The target is a DUF5329 domain-containing protein from Paracoccus, possibly a single domain of it, with this sequence: MSAMKPAALALLVALAHPAQAEAPPPVVAQEIEALLDSIESSGCRFNRNGTWYAAEKVRPHLQTKLDYIAKRGKLTSTEQFIDLAASKSSVSGKPYLIQCGSDPEQASRAWLLQKLKALRS

Its binding site spans a helical face, neighbouring strands and several loops. The starting design is a 67-residue minibinder: MTAKEIARRIFKAIYDELQRQKDRASEDDEIVEKIMDAQKAVELNLFMILIELDELEKALSGEGLAQ

Predicted starting complex, target first:
């Protein structure tokens, strides 16, 4: 007679439980950093809830949102970050806007999605 | 009214009062900058609150595992 070995049970339990939830996938993290770099270097101004900010002021604000969402394990795609953090004001629901040089204003969401498409091509 | 609706109303009221103060102080650049810093804090804290309330709603509905 022989008893089942306890090591085999412990190994099966360990393999069954993925615990990682705090970091986004590496490709998503790389894409978001590239988008934040694009914002900071754009020379554009950004409208949040009726106030215009220089691009250099926007980068740290979005970084704080990114850090919070990532800590909560909420990011599985770059589009999710754009939608959660960079598309509209939580206070007013108004879309964030970007204006570059003499070009018309446009939604920051559309501008960011265009940059993302360029990164992936 | 839901907690998210209550939070939005409270934070919007705070934001709007700061906007009125900013408009009154428009020629004092140092004060305007401090008010804009306060407005950024209002937006950021509401953002964090709404994320947590969304997580609670998912937990209460039992659909936190939706693909």
């Amino acid at each position: 007679m022989s008893a089942m070995k306890p090591a085999a049970l412990a190994l099966l339990v360990a393999l069954a439980h993925p615990a990682q939830a705090e970091a986004p996938p590496p490709v998503v993290a790389q894409e978001i950093e590239a988008l934040l770099d694009s914002i900071e270097s754009s020379g554009c101004r950004f409208n949040r809830n009726g106030t215009w900010y220089a691009a250099e002021k926007v980068r740290p604000h979005l970084q704080t949102k990114l850090d919070y969402i990532a800590k909560r394990g909420k990011l599985t795609s770059t589009e999710q970050f754009i939608d959660l953090a960079a598309s509209k004001s939580s206070v007013s629901g108004k879309p964030y806007l970007i204006q570059c040089g003499s070009d018309p204003e446009q939604a920051s969401r559309a501008w960011l999605l265009q940059k993302l498409k360029a990164l992936r091509s | 009214m839901t907690a998210k609706e209550i939070a939005r109303r409270i934070f919007k009221a705070i934001y709007d009062e700061l906007q009125r103060q900013k408009d009154r102080a428009s020629e004092d650049d140092e004060i305007v900058e401090k008010i804009m810093d306060a407005q950024k804090a209002v937006e950021l804290n509401l953002f964090m609150i709404l994320i947590e309330l969304d997580e609670l709603e998912k937990a209460l509905s039992g659909e936190g595992l939706a693909q």

The binder's second helix lies across the site, from target Tyr53 on a strand, past the helical Lys65, Tyr68 and Ile69, to a basic edge at Arg72 and Lys74. Its first helix reaches target Asn49, Thr51 and Val91. All structures and changes in binding described here come from computation, not experiment. Each variant is built on, and compared with, the best design so far, called the template.

The first variant combines F47T and E55Y on the second helix, where Phe47 rests against target Lys65, Ile69 and Ala85, and Glu55 forms a salt bridge with target Lys74. The pair is predicted to reduce affinity greatly. Thr47 hydrogen-bonds to target Ser90, while Tyr55 meets target Arg72 and Gly73. These contacts probably cannot repay the loss of both aromatic packing and a charge pair.

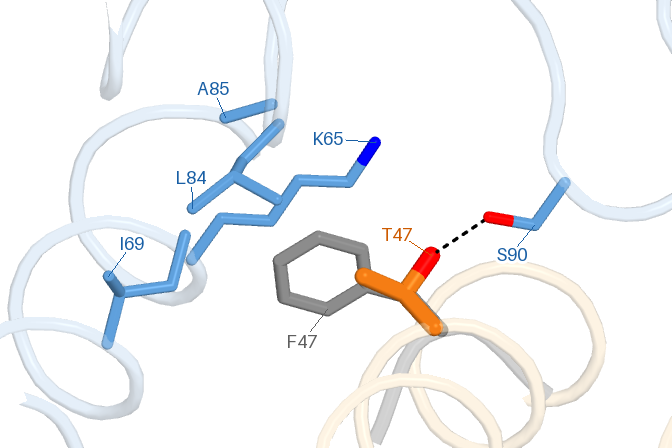
Binder edit F47T, with the old side chain gray and the new one orange, beside target Lys65, Ile69, Ala85 and Ser90 in blue. In every panel, a dashed line is a polar contact in that particular model; the discussion ignores those that don't recur across predictions.

M48L and I51F alter second-helix residues that lean on target Tyr68, with Ile51 also reaching target Lys74. Modelled binding resembles that of the template, which is retained. Leu48 keeps its partner and Phe51 contacts target Tyr68, Ile69 and Arg72, suggesting that this patch accepts hydrophobic groups of different shapes.

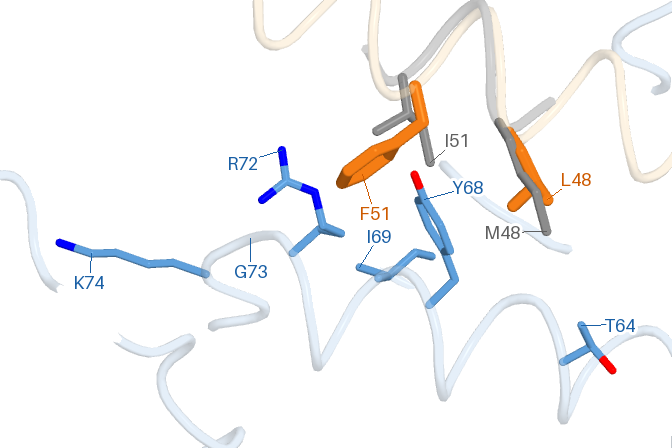
Binder edits I51F and M48L near target Tyr68, Ile69, Arg72 and Lys74.

E43K and L50R replace Glu43, which lies against target Val91, and Leu50, which grazes target Ser90. Predicted binding after these second-helix edits is sharply reduced. The binder docks differently, with Lys43 just reaching target Tyr68 and Arg72, and Arg50 lacking a stable partner. Added positive charge may suit this already basic site poorly.

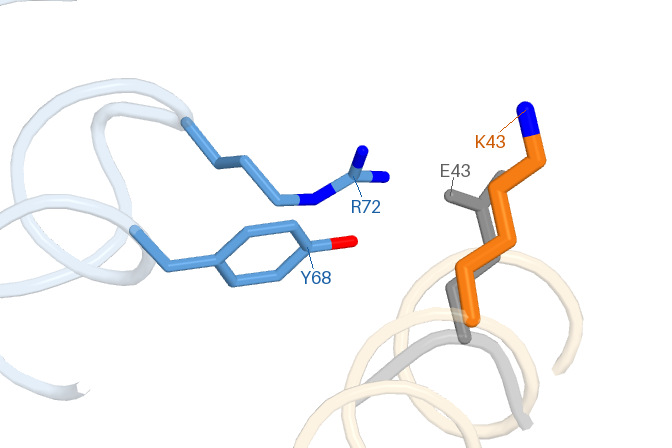
Binder edit E43K near target Tyr68 and Arg72, with the old binder superposed on the new pose.

K22T changes a first-helix lysine that hydrogen-bonds to target Thr51, and V42W a second-helix valine that brushes target Val91. Together they greatly decrease the binder's computed affinity. Neither new residue holds a target contact, although binder Glu43 gains bonds to target Arg48 and Tyr96. The lost hydrogen bond or the bulk of tryptophan could be responsible.

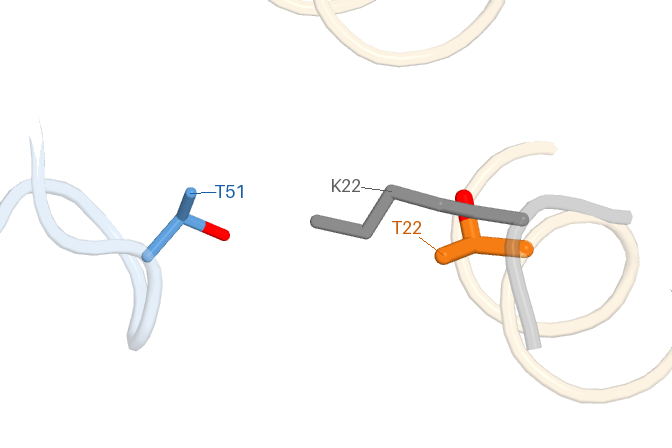
Binder edit K22T beside target Thr51.

R8K alters a first-helix arginine at the fringe of target Ser90, while E43A shortens the glutamate lying on target Val91. This variant is expected to lose much affinity. The binder shifts, leaving Lys8 unengaged and the Ala43 backbone hydrogen-bonded to target Tyr68. Since R8K is conservative, removal of the glutamate is the likelier cause.

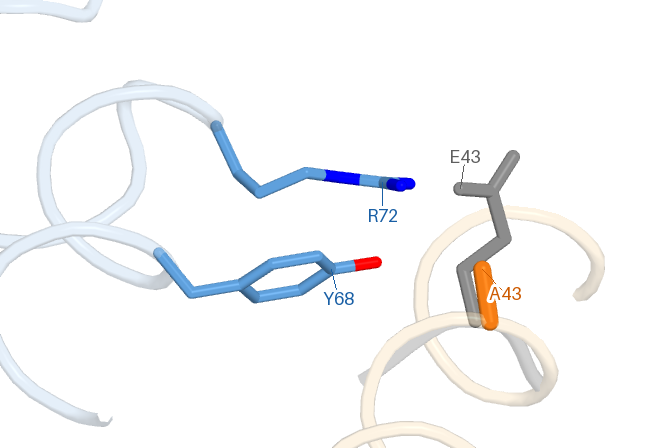
Binder edit E43A near target Tyr68 and Arg72, with the old binder overlaid on the new pose.

R8H and E43I replace the same neighbours of target Ser90 and Val91. Compared with the template, they are predicted to reduce affinity severely. The binder relocates, with Ile43 on target Leu15 and His8 skimming target Met4, Ala8 and Leu12. Repeated changes of pose suggest that binder Glu43 helps to position its helix.

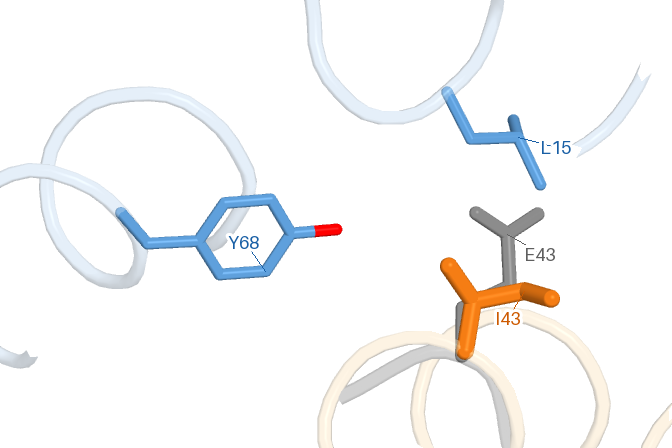
Binder edit E43I with target Leu15 and Tyr68, the old binder superposed on the new pose.

M36F and E52L lie far apart on the second helix. Met36 rests on target Tyr53, while Glu52 hydrogen-bonds to target Tyr68 and pairs with target Arg72. Predicted binding trails that of the template. Phe36 and Leu52 still touch target Tyr53 and Arg72 respectively, but the glutamate's polar bonds disappear, as does the bond from binder Lys22 to target Thr51. Those losses, or a poor fit of the rigid ring, may account for the decline.

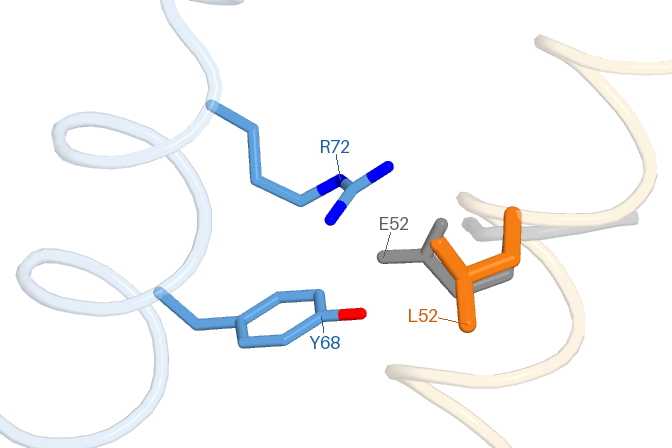
Binder edit E52L beside target Tyr68 and Arg72.

L46A trims a second-helix leucine that contacts target Ser90 and Val91, and E52R reverses the charge facing target Tyr68 and Arg72. Computed binding is improved, and this variant becomes the template. Ala46 stays on target Ser90, whose backbone now hydrogen-bonds to binder Glu43. Arg52 keeps a hydrogen bond to target Tyr68 and lies against target Arg72 despite their like charges. The smaller alanine may let the target loop settle closer, though neither edit is tested alone.

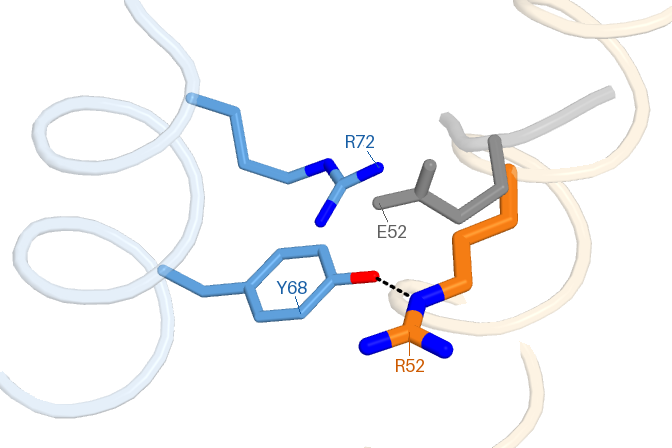
Binder edit E52R beside target Tyr68 and Arg72.

D37G removes a second-helix side chain that lightly touches target Lys57, and F47N replaces the ring set among target Lys65, Tyr68, Ile69 and Ala85. The combination strongly decreases predicted affinity. Gly37 has no lasting contact, while Asn47 hydrogen-bonds to target Lys65, Ser90 and the Leu84 backbone. Polar bonds again seem a poor substitute for nonpolar burial, and glycine may also loosen the helix.

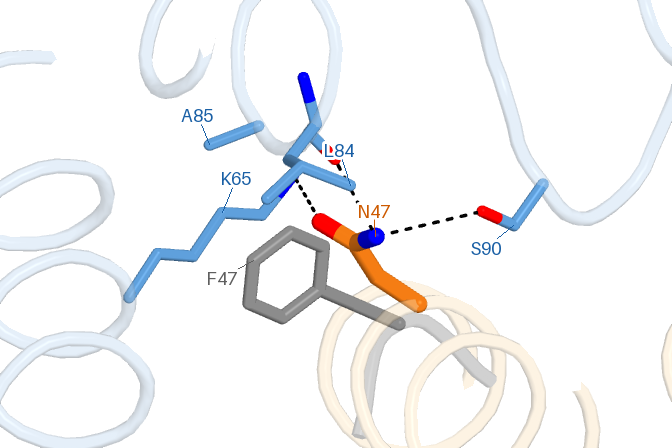
Binder edit F47N among target Lys65, Leu84, Ala85 and Ser90, with the old binder overlaid on the new pose.

R8Q and K40G replace Arg8, now just within reach of target Val91, and the second-helix Lys40, which lies on target Tyr53 and His61. The variant is expected to gain affinity, and both edits enter the template. Gln8 is unengaged and Gly40 only skims the surface, but the binder's Met36 backbone now hydrogen-bonds to target Tyr53, and binder Asp37 pairs with target Lys57. Less bulk may allow a closer approach, and less positive charge may also help.

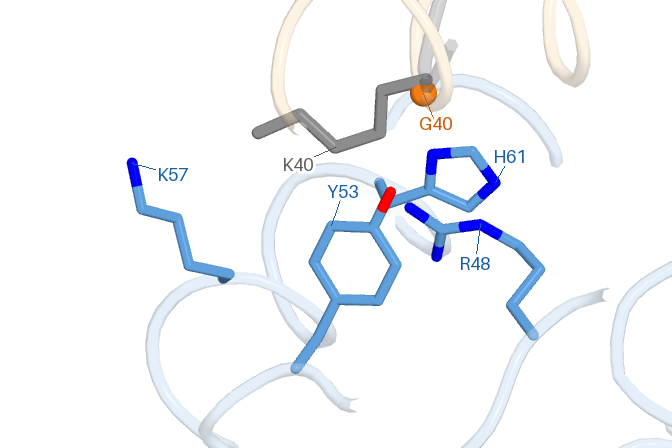
Binder edit K40G near target Arg48, Tyr53, Lys57 and His61.

L44Y enlarges a second-helix leucine seated on target His61, Thr64 and Lys65, while E55L removes an acid now paired with target Arg72 and Lys74. These edits are predicted to reduce affinity greatly. Tyr44 keeps the same neighbours, Leu55 touches target Lys74 without a salt bridge, and binder Tyr15 loses its bond to the target's Asn49 backbone. Lost charge pairing and crowding by tyrosine are both plausible causes.

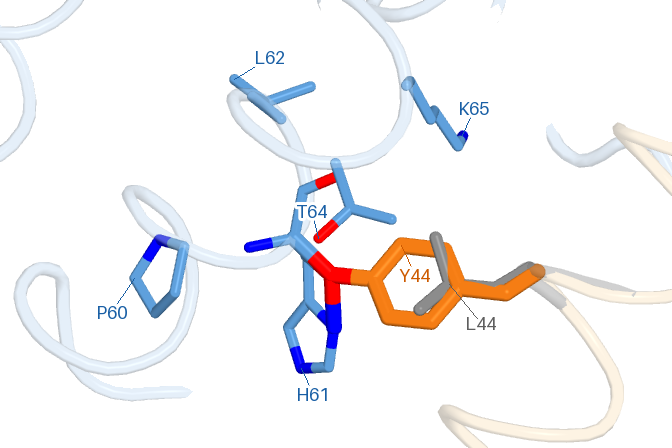
Binder edit L44Y against target His61, Thr64 and Lys65.

K22R and R24K exchange basic residues on the first helix, where Lys22 bonds to target Thr51 and Arg24 has no regular target partner. Modelled binding is comparable to that of the template, which stays in place. Arg22 maintains the hydrogen bond, so either long, basic side chain appears able to serve.

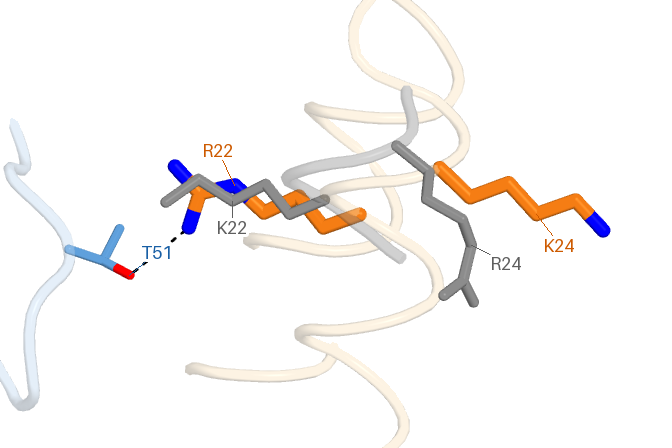
Binder edits K22R and R24K with target Thr51.

The next variant carries E43L and R52H. In this template, Glu43 hydrogen-bonds to target Asn49, Ser89 and the Ser90 backbone, while Arg52 contacts target Tyr68 and Arg72. Predicted binding is much reduced. Leu43 merely rests on target Asn49 and Val91, and His52 hydrogen-bonds to target Arg72. The probable cause is that leucine cannot reproduce the carboxylate's network with the target loops.

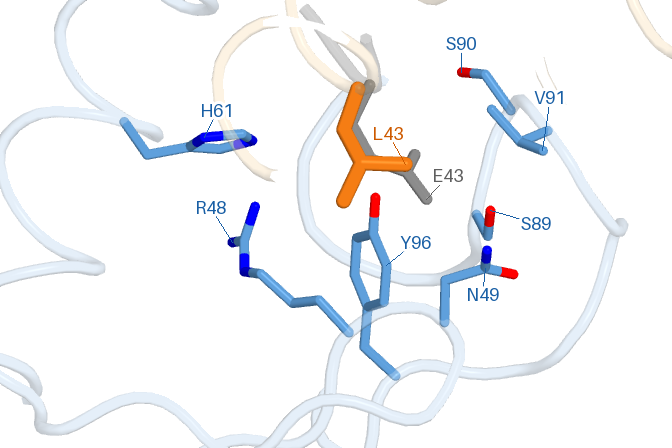
Binder edit E43L among target Arg48, Asn49, Ser89, Ser90 and Val91.

G40W adds a large ring where glycine hardly meets target Arg48, Tyr53 and His61, and E55D shortens the acid paired with target Arg72 and Lys74. Together they decrease computed affinity. Asp55 retains its salt bridges and Trp40 makes broad contact, extending to target Lys57 and Val58. However, binder Tyr15 loses its bonds to the target backbone, and binder Glu33 parts from target Lys57. The ring may wedge the surfaces apart even as it adds contacts of its own.

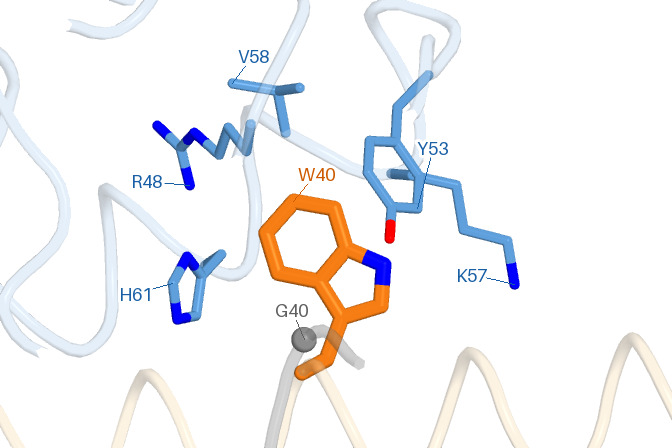
Binder edit G40W among target Arg48, Tyr53, Lys57, Val58 and His61.

Y15M replaces a first-helix tyrosine that bonds to the backbone of target Arg48 and Asn49 and leans on target Val91, while E55Q neutralizes the partner of target Arg72 and Lys74. This variant is expected to lose affinity. Met15 keeps only the valine contact, Gln55 disengages, and binder Glu43 loses its bond to target Asn49. Both the missing hydroxyl and the missing charge may contribute.

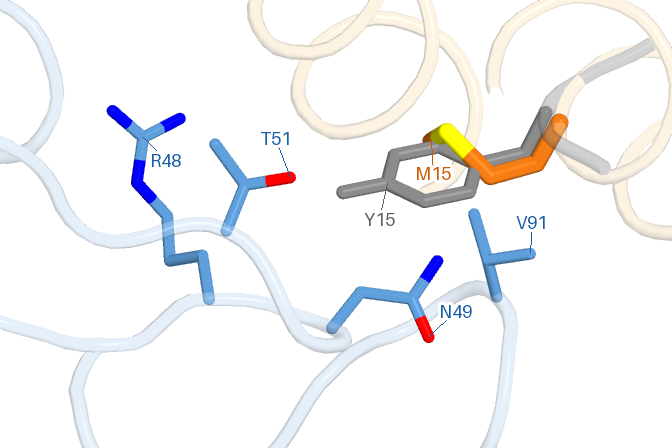
Binder edit Y15M near target Arg48, Asn49, Thr51 and Val91.

M48K and R52L alter residues that both contact target Tyr68, with Arg52 also lying against target Arg72. They are predicted to preserve affinity and are not carried forward. Lys48 still rests on the tyrosine, presumably through its aliphatic stem, while Leu52 makes only glancing contact. Binder Arg52 thus appears dispensable, which hints that L46A mattered more in their shared gain.

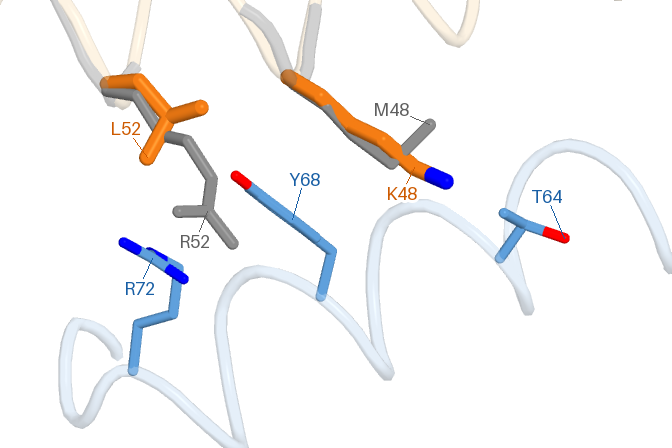
Binder edits R52L and M48K near target Thr64, Tyr68 and Arg72.

The best design overall carries R8Q, K40G, L46A and E52R. Its interface is confidently modelled, and it is predicted to bind better than the starting design: MTAKEIAQRIFKAIYDELQRQKDRASEDDEIVEKIMDAQGAVELNAFMILIRLDELEKALSGEGLAQ

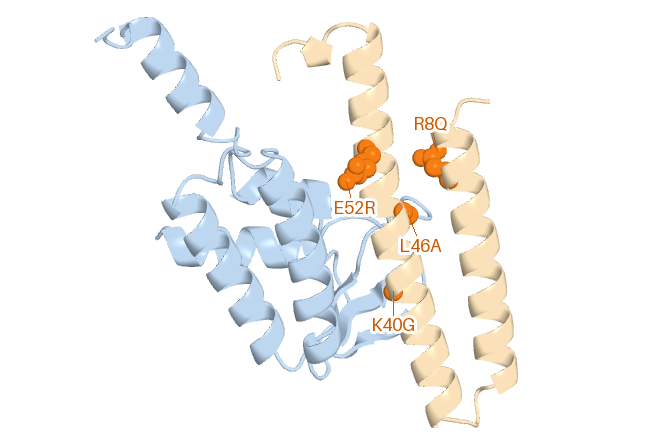
The final complex, with the target pale blue, the binder pale orange and side chains that differ from the start as orange spheres.

Because the edits come in pairs, preferences at single positions remain inferences. The predictions favor an interface centred on two binder residues: a glutamate at 43 that hydrogen-bonds to target Asn49, Ser89 and Ser90, and a phenylalanine at 47 that covers target Lys65, Ile69 and Ala85. Around these, they favor a binder with leucine at 44, tyrosine at 15 to reach the target backbone, lysine or arginine at 22 for target Thr51, and an acid at 55 facing target Arg72 and Lys74. Small side chains appear best at binder positions 40 and 46, whereas 48, 51 and 52 tolerate some variety. The changes to avoid are a basic or nonpolar residue at 43, a small polar one at 47, loss of the charge at 55, and large rings at 40, 42 or 44.